# Designing a minibinder for an elongation factor P hydroxylase

The target is translation elongation factor P Lys34 hydroxylase from a Xanthomonadales bacterium.

Target sequence: MIKLSKFVQLLNENYLSQYNTKITGGFDEPFYQASKGINQAEIRFAHDYIRSALHELAHWCVAGVKRRKIDDFGYWYAADGRSQKQQDRFFKLEIVPQAIEWSFSLICGVRFEASVDNLNNQITGIDEFKFNLNKQLELYLKQGFPKRTKEIIQLLAKYQGIKAPHTFLDENHQQPSLSYSQIYKNTSEGSKA

Starting binder sequence: MEGFNKFKGMTSEELYAEGLIHFTLKYKDPEYASEGSPPVTNEEIKEMAAEFVKDVKKALAKQ

Co-folded model of the target and the binder:
């Protein structure tokens, strides 16, 4: 299992700087701050939670050039929890970034928990979401990962001593774990990593 | 919702416009589609912007 400080150091020193970007913890909430003047863009993750760092990095990997030029407040929060329609849309839009997060988690030796991020409402469609995450990862293994995702997998695998990351991911993605907690509040395991 | 404080004092029309810009830049970006993400319609963008207005107002009212 990779330590958070090494994860942050590795990404900042060996990858993100080419995009004028850094990844930083210690915040109350995640946030992407676009570059401004002399300041690098900043991928901000919650507190010292490695799962928050992996989640935000995965979302960065799917953000296009135009998207990365403006701040991203990570909207899909409903103050009293999501309606079923909002939850279904959340699931649809999270398949790709959470499949990427799952791939990074496996390479890092971090337990992946599919986030449903629902505060107090009933949840349906969870089994379908887990199934679709697995299918998405299988698609990446069959057709290739997107550029930034692939490059980050290769960097993390090199540090972890994983010589064949494709084979490793293929063998180890059988069933994603699930968490009902908010993405950043399931923290005790993340803090120990 | 600390991330919503930047929207304090905006009218519903201003918030809706912000939501449209945010979701369009996020989900209509050609790079988003090339990453394998599902297509997002203009109608879905409008729905998300309307929900954004409601959620921002609700979150700020709790402050």
């Amino acid at each position: 299992m990779i330590k958070l400080s090494k994860f942050v150091q590795l990404l900042n020193e060996n990858y993100l700087s080419q995009y004028n970007t850094k990844i930083t913890g210690g915040f109350d909430e995640p946030f992407y701050q676009a570059s401004k003047g002399i300041n690098q863009a900043e991928i901000r993750f919650a507190h010292d939670y490695i799962r928050s760092a992996l989640h935000e990095l995965a979302h960065w990997c799917v953000a296009g050039v135009k998207r990365r030029k403006i701040d991203d407040f990570g909207y899909w929060y409903a103050a009293d929890g999501r309606s079923q329609k909002q939850q279904d849309r959340f699931f649809k839009l999270e398949i790709v970034p959470q499949a990427i997060e799952w791939s990074f988690s496996l390479i890092c030796g971090v337990r992946f928990e599919a986030s449903v991020d629902n505060l107090n409402n009933q949840i349906t469609g969870i089994d379908e979401f887990k199934f679709n995450l697995n299918k998405q990862l299988e698609l990446y293994l069959k057709q290739g990962f997107p550029k930034r995702t692939k490059e980050i997998i290769q960097l993390l695998a090199k540090y972890q001593g994983i010589k064949a990351p494709h084979t490793f991911l293929d063998e180890n993605h059988q069933q994603p774990s699930l968490s009902y907690s908010q993405i950043y509040k399931n923290t005790s395991e993340g803090s120990k990593a | 919702m600390e991330g919503f404080n930047k929207f304090k004092g905006m009218t519903s029309e201003e918030l809706y416009a912000e939501g449209l810009i945010h979701f369009t830049l996020k989900y209509k970006d050609p790079e988003y589609a090339s990453e394998g993400s599902p297509p997002v319609t203009n109608e879905e963008i409008k729905e998300m912007a309307a929900e954004f207005v409601k959620d921002v107002k609700k979150a700020l009212a709790k402050q």

All structures and binding changes here are computed predictions, and none has been confirmed by measurement.

## E51K and F52M

In binder helix 4, E51 forms a salt bridge with target R89, and F52 rests on target F73 and Y75. Would the E51K/F52M variant bind better or worse than the starting design?

Result: Worse, by prediction. The variant cannot be placed reliably on the target. Lysine may repel target R89, though losing the aromatic ring could also matter.

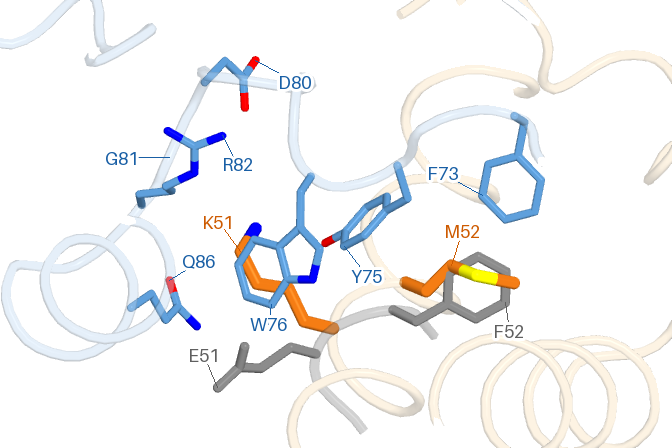
E51K and F52M near target F73, Y75 and Q86, with old side chains gray, new ones orange and target residues blue. In every panel, a dashed line is a polar contact in that particular model; only those that persist from model to model count as bonds in the text.

## E31D and E47R

Binder E31 pairs with target R68 and R148, and binder E47 with target K85 and R89. If built, would the E31D/E47R variant beat the starting design?

Result: Probably not; it is predicted to fall short. No dependable binding arrangement emerges. Arginine would face two positive side chains, a plausible source of repulsion, while the shorter aspartate may reach its partners less easily.

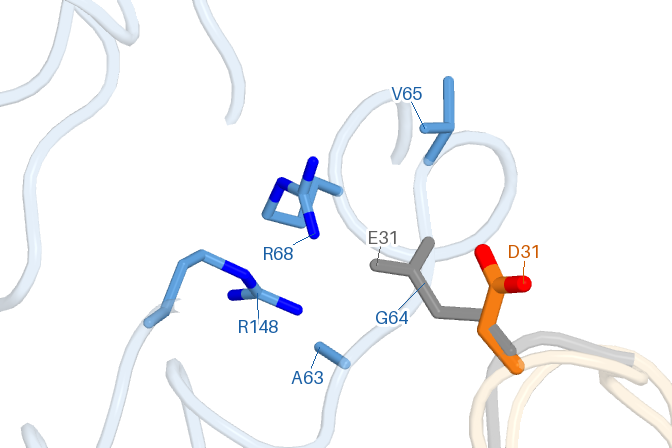
E31D near target G64, R68 and R148.

## E31R, G36L, M48F and E51D

Binder E31 and E51 pair with target arginines, loop residue G36 grazes target V96 and Q136, and M48 lies against target R89 and L93. If E31R, G36L, M48F and E51D were made, would binding suffer?

Result: No, predicted binding holds steady. The binder shifts, with L36 meeting target V62 and P146, F48 keeping target L93, and D51 hydrogen-bonding to target Q86. New packing may offset the lost salt bridges. The starting design stays.

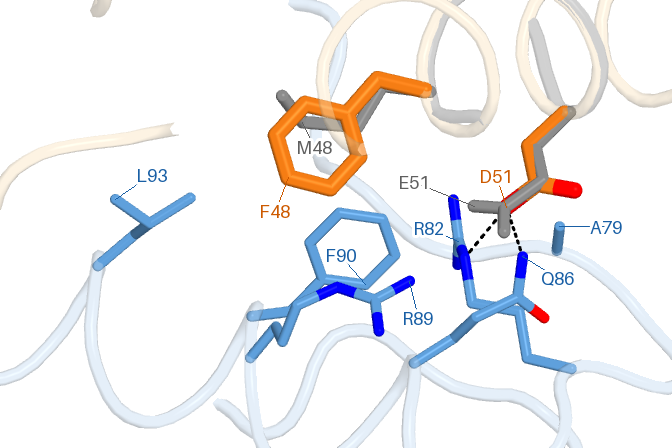
E51D and M48F near target Q86, R89 and L93, with the old binder overlaid on the new pose.

## E31H and Y32M

In binder helix 3, E31 bridges target R68 and R148, while Y32 only brushes target V62 and L93. Is E31H/Y32M an improvement over the starting design?

Result: No, it is predicted to be on par and is not kept. Binder H31 hydrogen-bonds to target R148 and the C61 backbone, and M32 settles against target V62. These contacts may compensate for the missing charge.

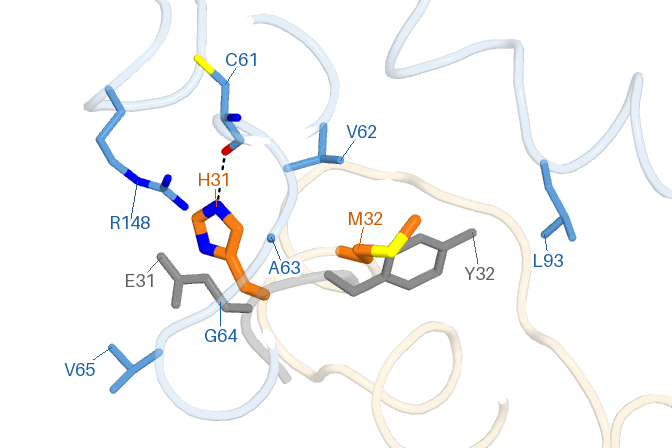
E31H and Y32M near target C61, V62 and R148.

## P39F and M48Q

The backbone of binder loop residue P39 hydrogen-bonds to target K92, and M48 contacts target R89 and L93. What is the effect of P39F/M48Q on binding?

Result: Negative, in the prediction. The bound position becomes uncertain. Removing proline may loosen the loop, and polar glutamine may suit target L93 poorly.

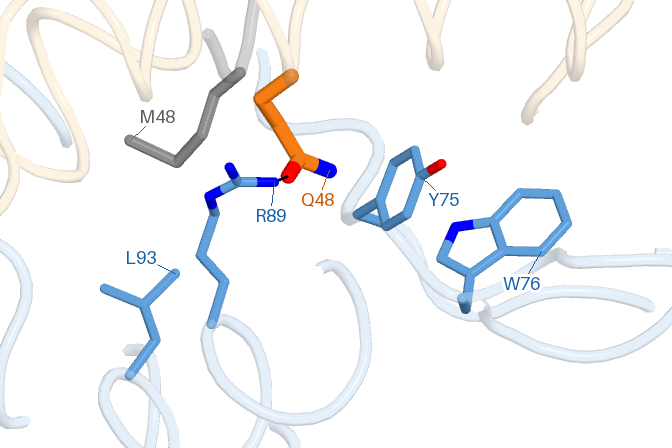
M48Q near target W76, R89 and L93.

## G3H and E35S

Binder G3, in helix 1, skims target F73, while E35, in helix 3, scarcely reaches target Y140. Should we expect G3H/E35S to leave binding intact, or change it?

Result: Change it, with a large predicted gain. Binder H3 lies against target E29 and F31, and the backbones of binder S35 and M1 hydrogen-bond to target Y140 and E29, respectively. Histidine adds surface that glycine lacks, and the small serine may let its backbone approach the target. Either could drive the gain, and this variant becomes the best design so far.

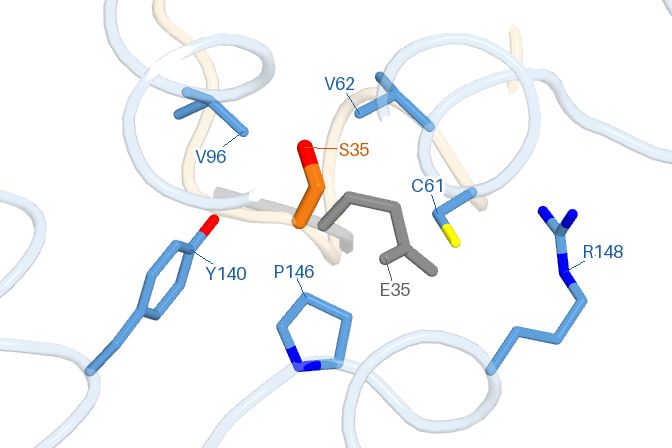
E35S near target V62, Y140 and P146.

## E47Y and D55L

Binder E47 pairs with target K85 and R89, and D55, further along helix 4, rests on target Y77. Would E47Y/D55L bind better or worse than the best design so far?

Result: Far worse, by prediction. Binder Y47 contacts target Y77 and Q86, L55 only grazes target W76, and binder E44 loses its salt bridge to target K92. The new packing probably cannot replace charge pairing along this basic patch.

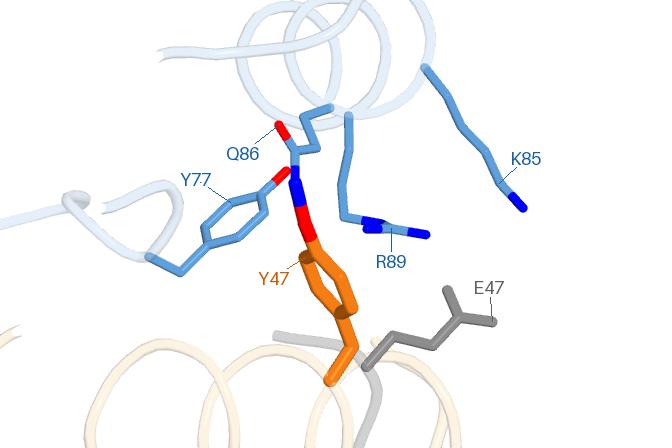
E47Y near target Y77, K85, Q86 and R89.

## F4Y and E44K

Binder F4, in helix 1, sits against target Y77, and E44, in helix 4, pairs with target K92. If built, would F4Y/E44K beat the best design so far?

Result: Probably not; it is predicted to fall far short. Binder Y4 makes only glancing contacts, and K44 has no stable partner. Repulsion from target K92 is a likely cause, though the added hydroxyl may also disturb aromatic packing.

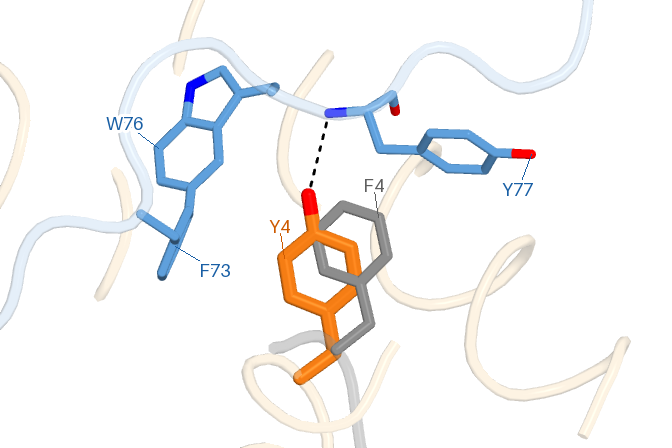
F4Y near target F73, W76 and Y77.

## L25P and Y27F

In binder helix 2, L25 lies across target K66, R67 and I70, and Y27 touches target L93. If L25P and Y27F were made, would binding suffer?

Result: Yes, predicted binding suffers greatly. No reliable complex is found. Proline lacks the backbone hydrogen that a helix needs and probably distorts this one, although the lost tyrosine hydroxyl may contribute.

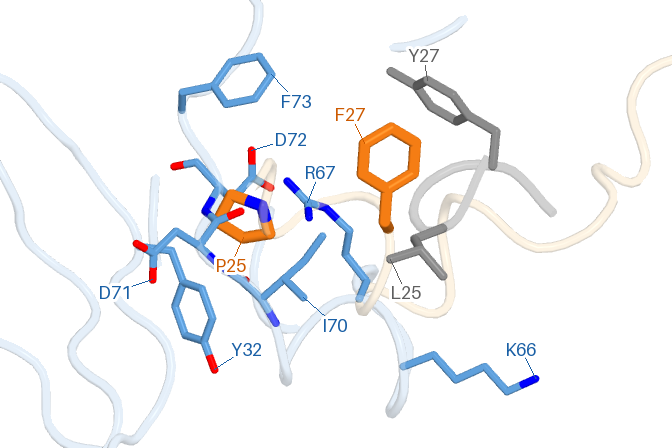
L25P and Y27F overlaid on the earlier design's pose, near target K66, R67 and I70.

## H3W, H22Y, L25F and D29T

Binder H3 contacts target E29 and F31, while H22 and L25, in helix 2, both meet target R67. Binder loop residue D29 touches target G64. Is H3W/H22Y/L25F/D29T an improvement over the best design so far?

Result: No, it is a predicted step backward. Binder W3 moves to target F73, Y75 and Y77, and Y22 hydrogen-bonds to target D72 and Y75. Binder F25 keeps only target I70, and T29 loses contact. The larger rings seem not to repay the contacts given up.

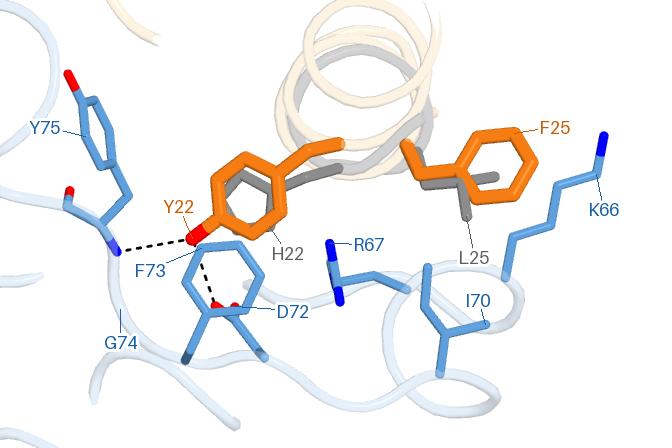
H22Y and L25F near target R67, I70, D72 and Y75.

## H3K and Y27T

Binder H3 rests on target E29 and F31, and Y27 on target L93. How does H3K/Y27T affect binding?

Result: Negatively, and by a large predicted margin. Binder K3 gains a salt bridge to target E29 but leaves F31, while binder T27 hardly reaches target L93. Ring packing at one or both positions may be worth more than the new charge pair.

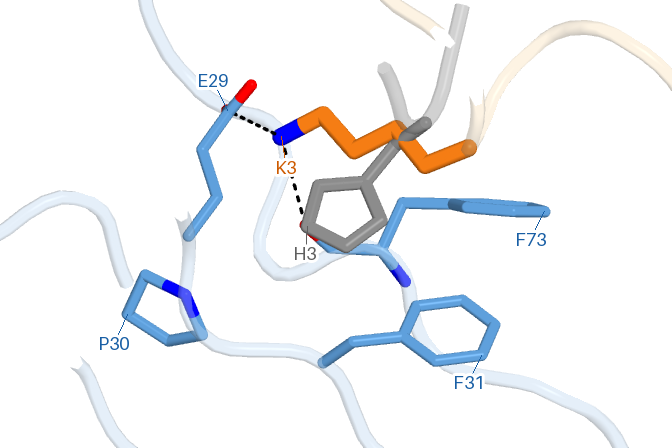
H3K near target E29, F31 and F73.

## I21K and S37G

Binder I21, in helix 2, brushes target I70, and loop residue S37 lies against target V96. Should we expect I21K/S37G to leave binding intact, or change it?

Result: Change it for the better, the prediction says, and both mutations are carried forward. Neither new residue makes much contact, so their own interactions do not explain the gain. Binder Y32 gains a backbone hydrogen bond with target V62, perhaps because glycine lets the nearby loop adjust.

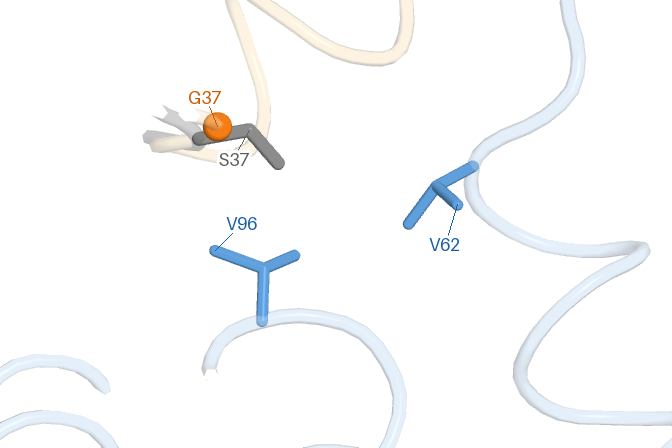
S37G near target V62 and V96.

## E2K, H22L, Y32W and D55N

Binder E2 has no stable partner, H22 touches target D72 and F73, Y32 contacts target V62 and the L93 backbone, and D55 hydrogen-bonds to target W76. Would E2K/H22L/Y32W/D55N bind better or worse than the best design so far?

Result: Better, by prediction, and all four mutations are kept. Binder W32 spans target V62, L93 and P97, and L22 meets target I70. The binder K2 backbone hydrogen-bonds to target E29, and N55 to the target Y77 backbone. Fuller coverage of hydrophobic surface is a plausible reason, but no single mutation can be credited.

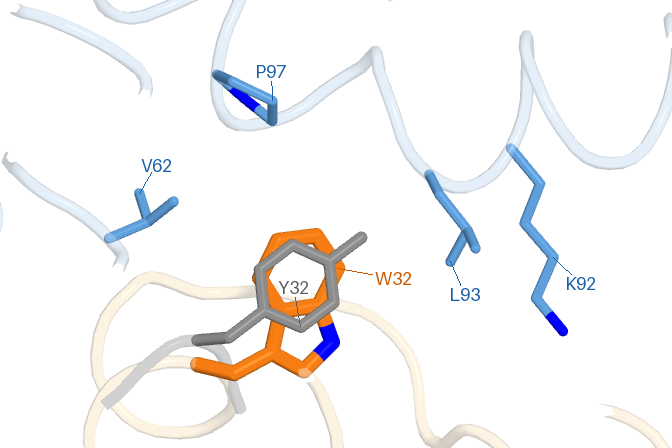
Y32W near target V62, L93 and P97.

## K28Q and K62A

Binder K28, in helix 2, has no lasting target contact, while K62, at the end of helix 4, pairs with target D80. If built, would K28Q/K62A beat the best design so far?

Result: Probably not; they are predicted to be even, so neither mutation is kept. Neither new residue engages the target. The lost salt bridge may be too peripheral to contribute much.

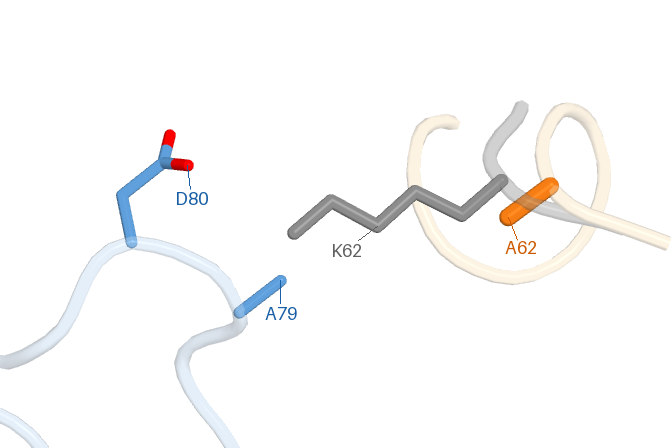
K62A near target A79 and D80.

## K6Q and F23L

Binder K6, in helix 1, pairs with target D71 and leans on F73. Binder F23, in helix 2, touches target Y75. If K6Q and F23L were made, would binding suffer?

Result: No, it is expected to hold steady, and the variant is set aside. Binder Q6 makes only light contact, L23 meets target W76, and F52 takes over at target Y75. Hydrophobic neighbors seem able to share this job.

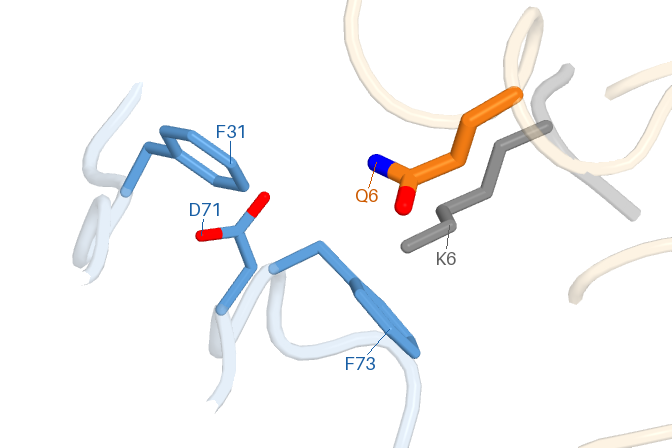
K6Q near target F31, D71 and F73.

## K58A and Q63E

Binder K58, in helix 4, just reaches target D80, and the terminal Q63 has no regular partner. Is K58A/Q63E an improvement over the best design so far?

Result: No, it is on par in the prediction and is not adopted. Neither replacement holds a contact, suggesting that this end of the binder matters little.

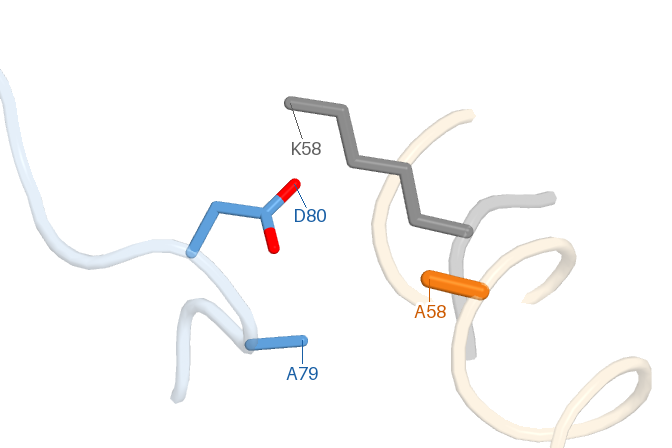
K58A near target A79 and D80.

## M48D and N55S

Binder M48 nestles against target W76, R89 and L93, while N55 hydrogen-bonds to the target Y77 backbone. What is the effect of M48D/N55S on binding?

Result: Negative, as computed. Binder D48 gains a salt bridge to target R89 but gives up the packing, and S55 loses the hydrogen bond. As with M48Q, a polar residue probably suits this hydrophobic spot poorly, and serine may be too short to replace asparagine.

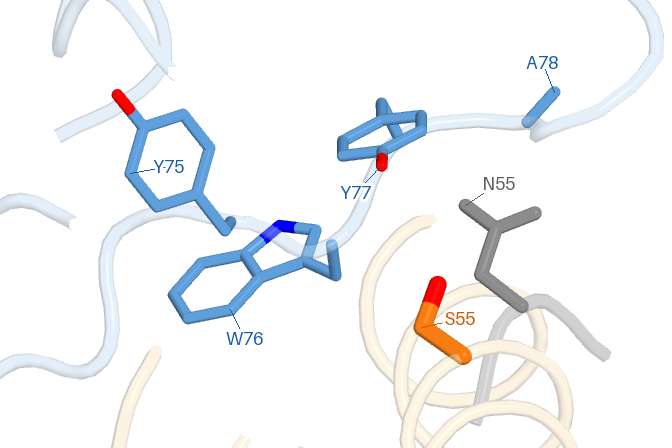
N55S near target W76, Y77 and A78.

## K6G and S34N

Binder K6 contacts target D71 and F73, whereas S34, in helix 3, has no consistent partner. Should we expect K6G/S34N to leave binding intact, or change it?

Result: Leave it intact, by prediction, and the mutations are not kept. Neither new residue holds onto the target. Together with K6Q, this suggests that the salt bridge to target D71 is dispensable.

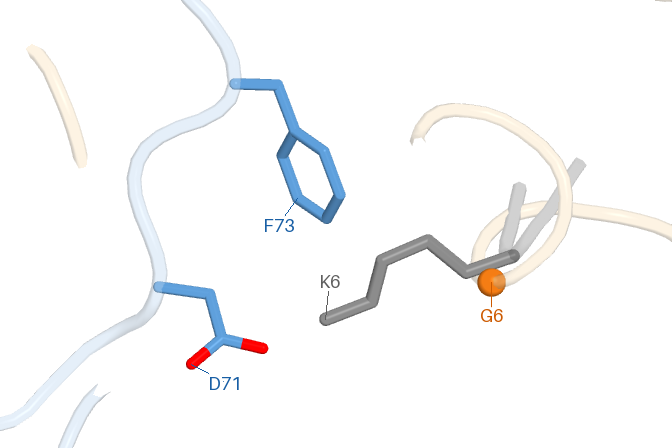
K6G near target D71 and F73.

## The final design

The best design overall is the E2K/H22L/Y32W/D55N variant, which also carries G3H, E35S, I21K and S37G. It is predicted to bind far better than the starting design, with a confidently modelled interface.

Final binder sequence: MKHFNKFKGMTSEELYAEGLKLFTLKYKDPEWASSGGPPVTNEEIKEMAAEFVKNVKKALAKQ

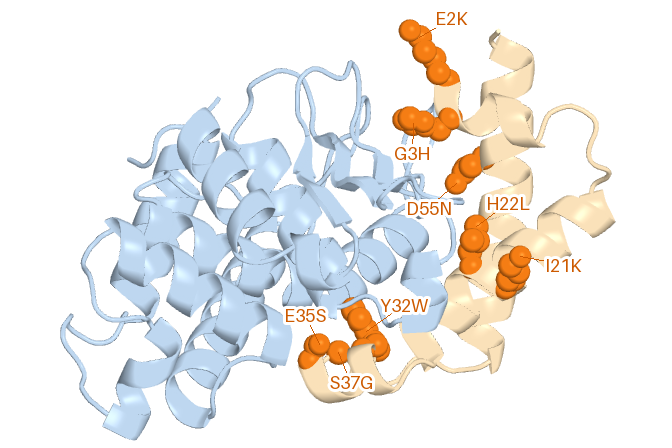
The final complex, with the target pale blue, the binder pale orange and side chains that differ from the start as orange spheres.

## What this target wants from a binder

Every variant combines mutations, so preferences at single positions are inferences. In binder helix 4, the predictions favor acidic residues at 44, 47 and 51, facing target K85, R89 and K92. They also favor a sizable hydrophobic residue at 48 against target L93, and asparagine at 55 to reach the target Y77 backbone.

Elsewhere, the favored binder places the rings of H3 and F4 against target F31, F73 and Y77, and leucines at 22 and 25 against target I70. Binder Y27 and W32 cover the hydrophobic patch around target L93, followed by small residues at 35 and 37. The salt bridges from binder positions 6, 31 and 62 appear replaceable or dispensable.

The predictions argue against positive charges at binder positions 44, 47 and 51, polar residues at 48, proline within helix 2, and trading established packing for a new salt bridge.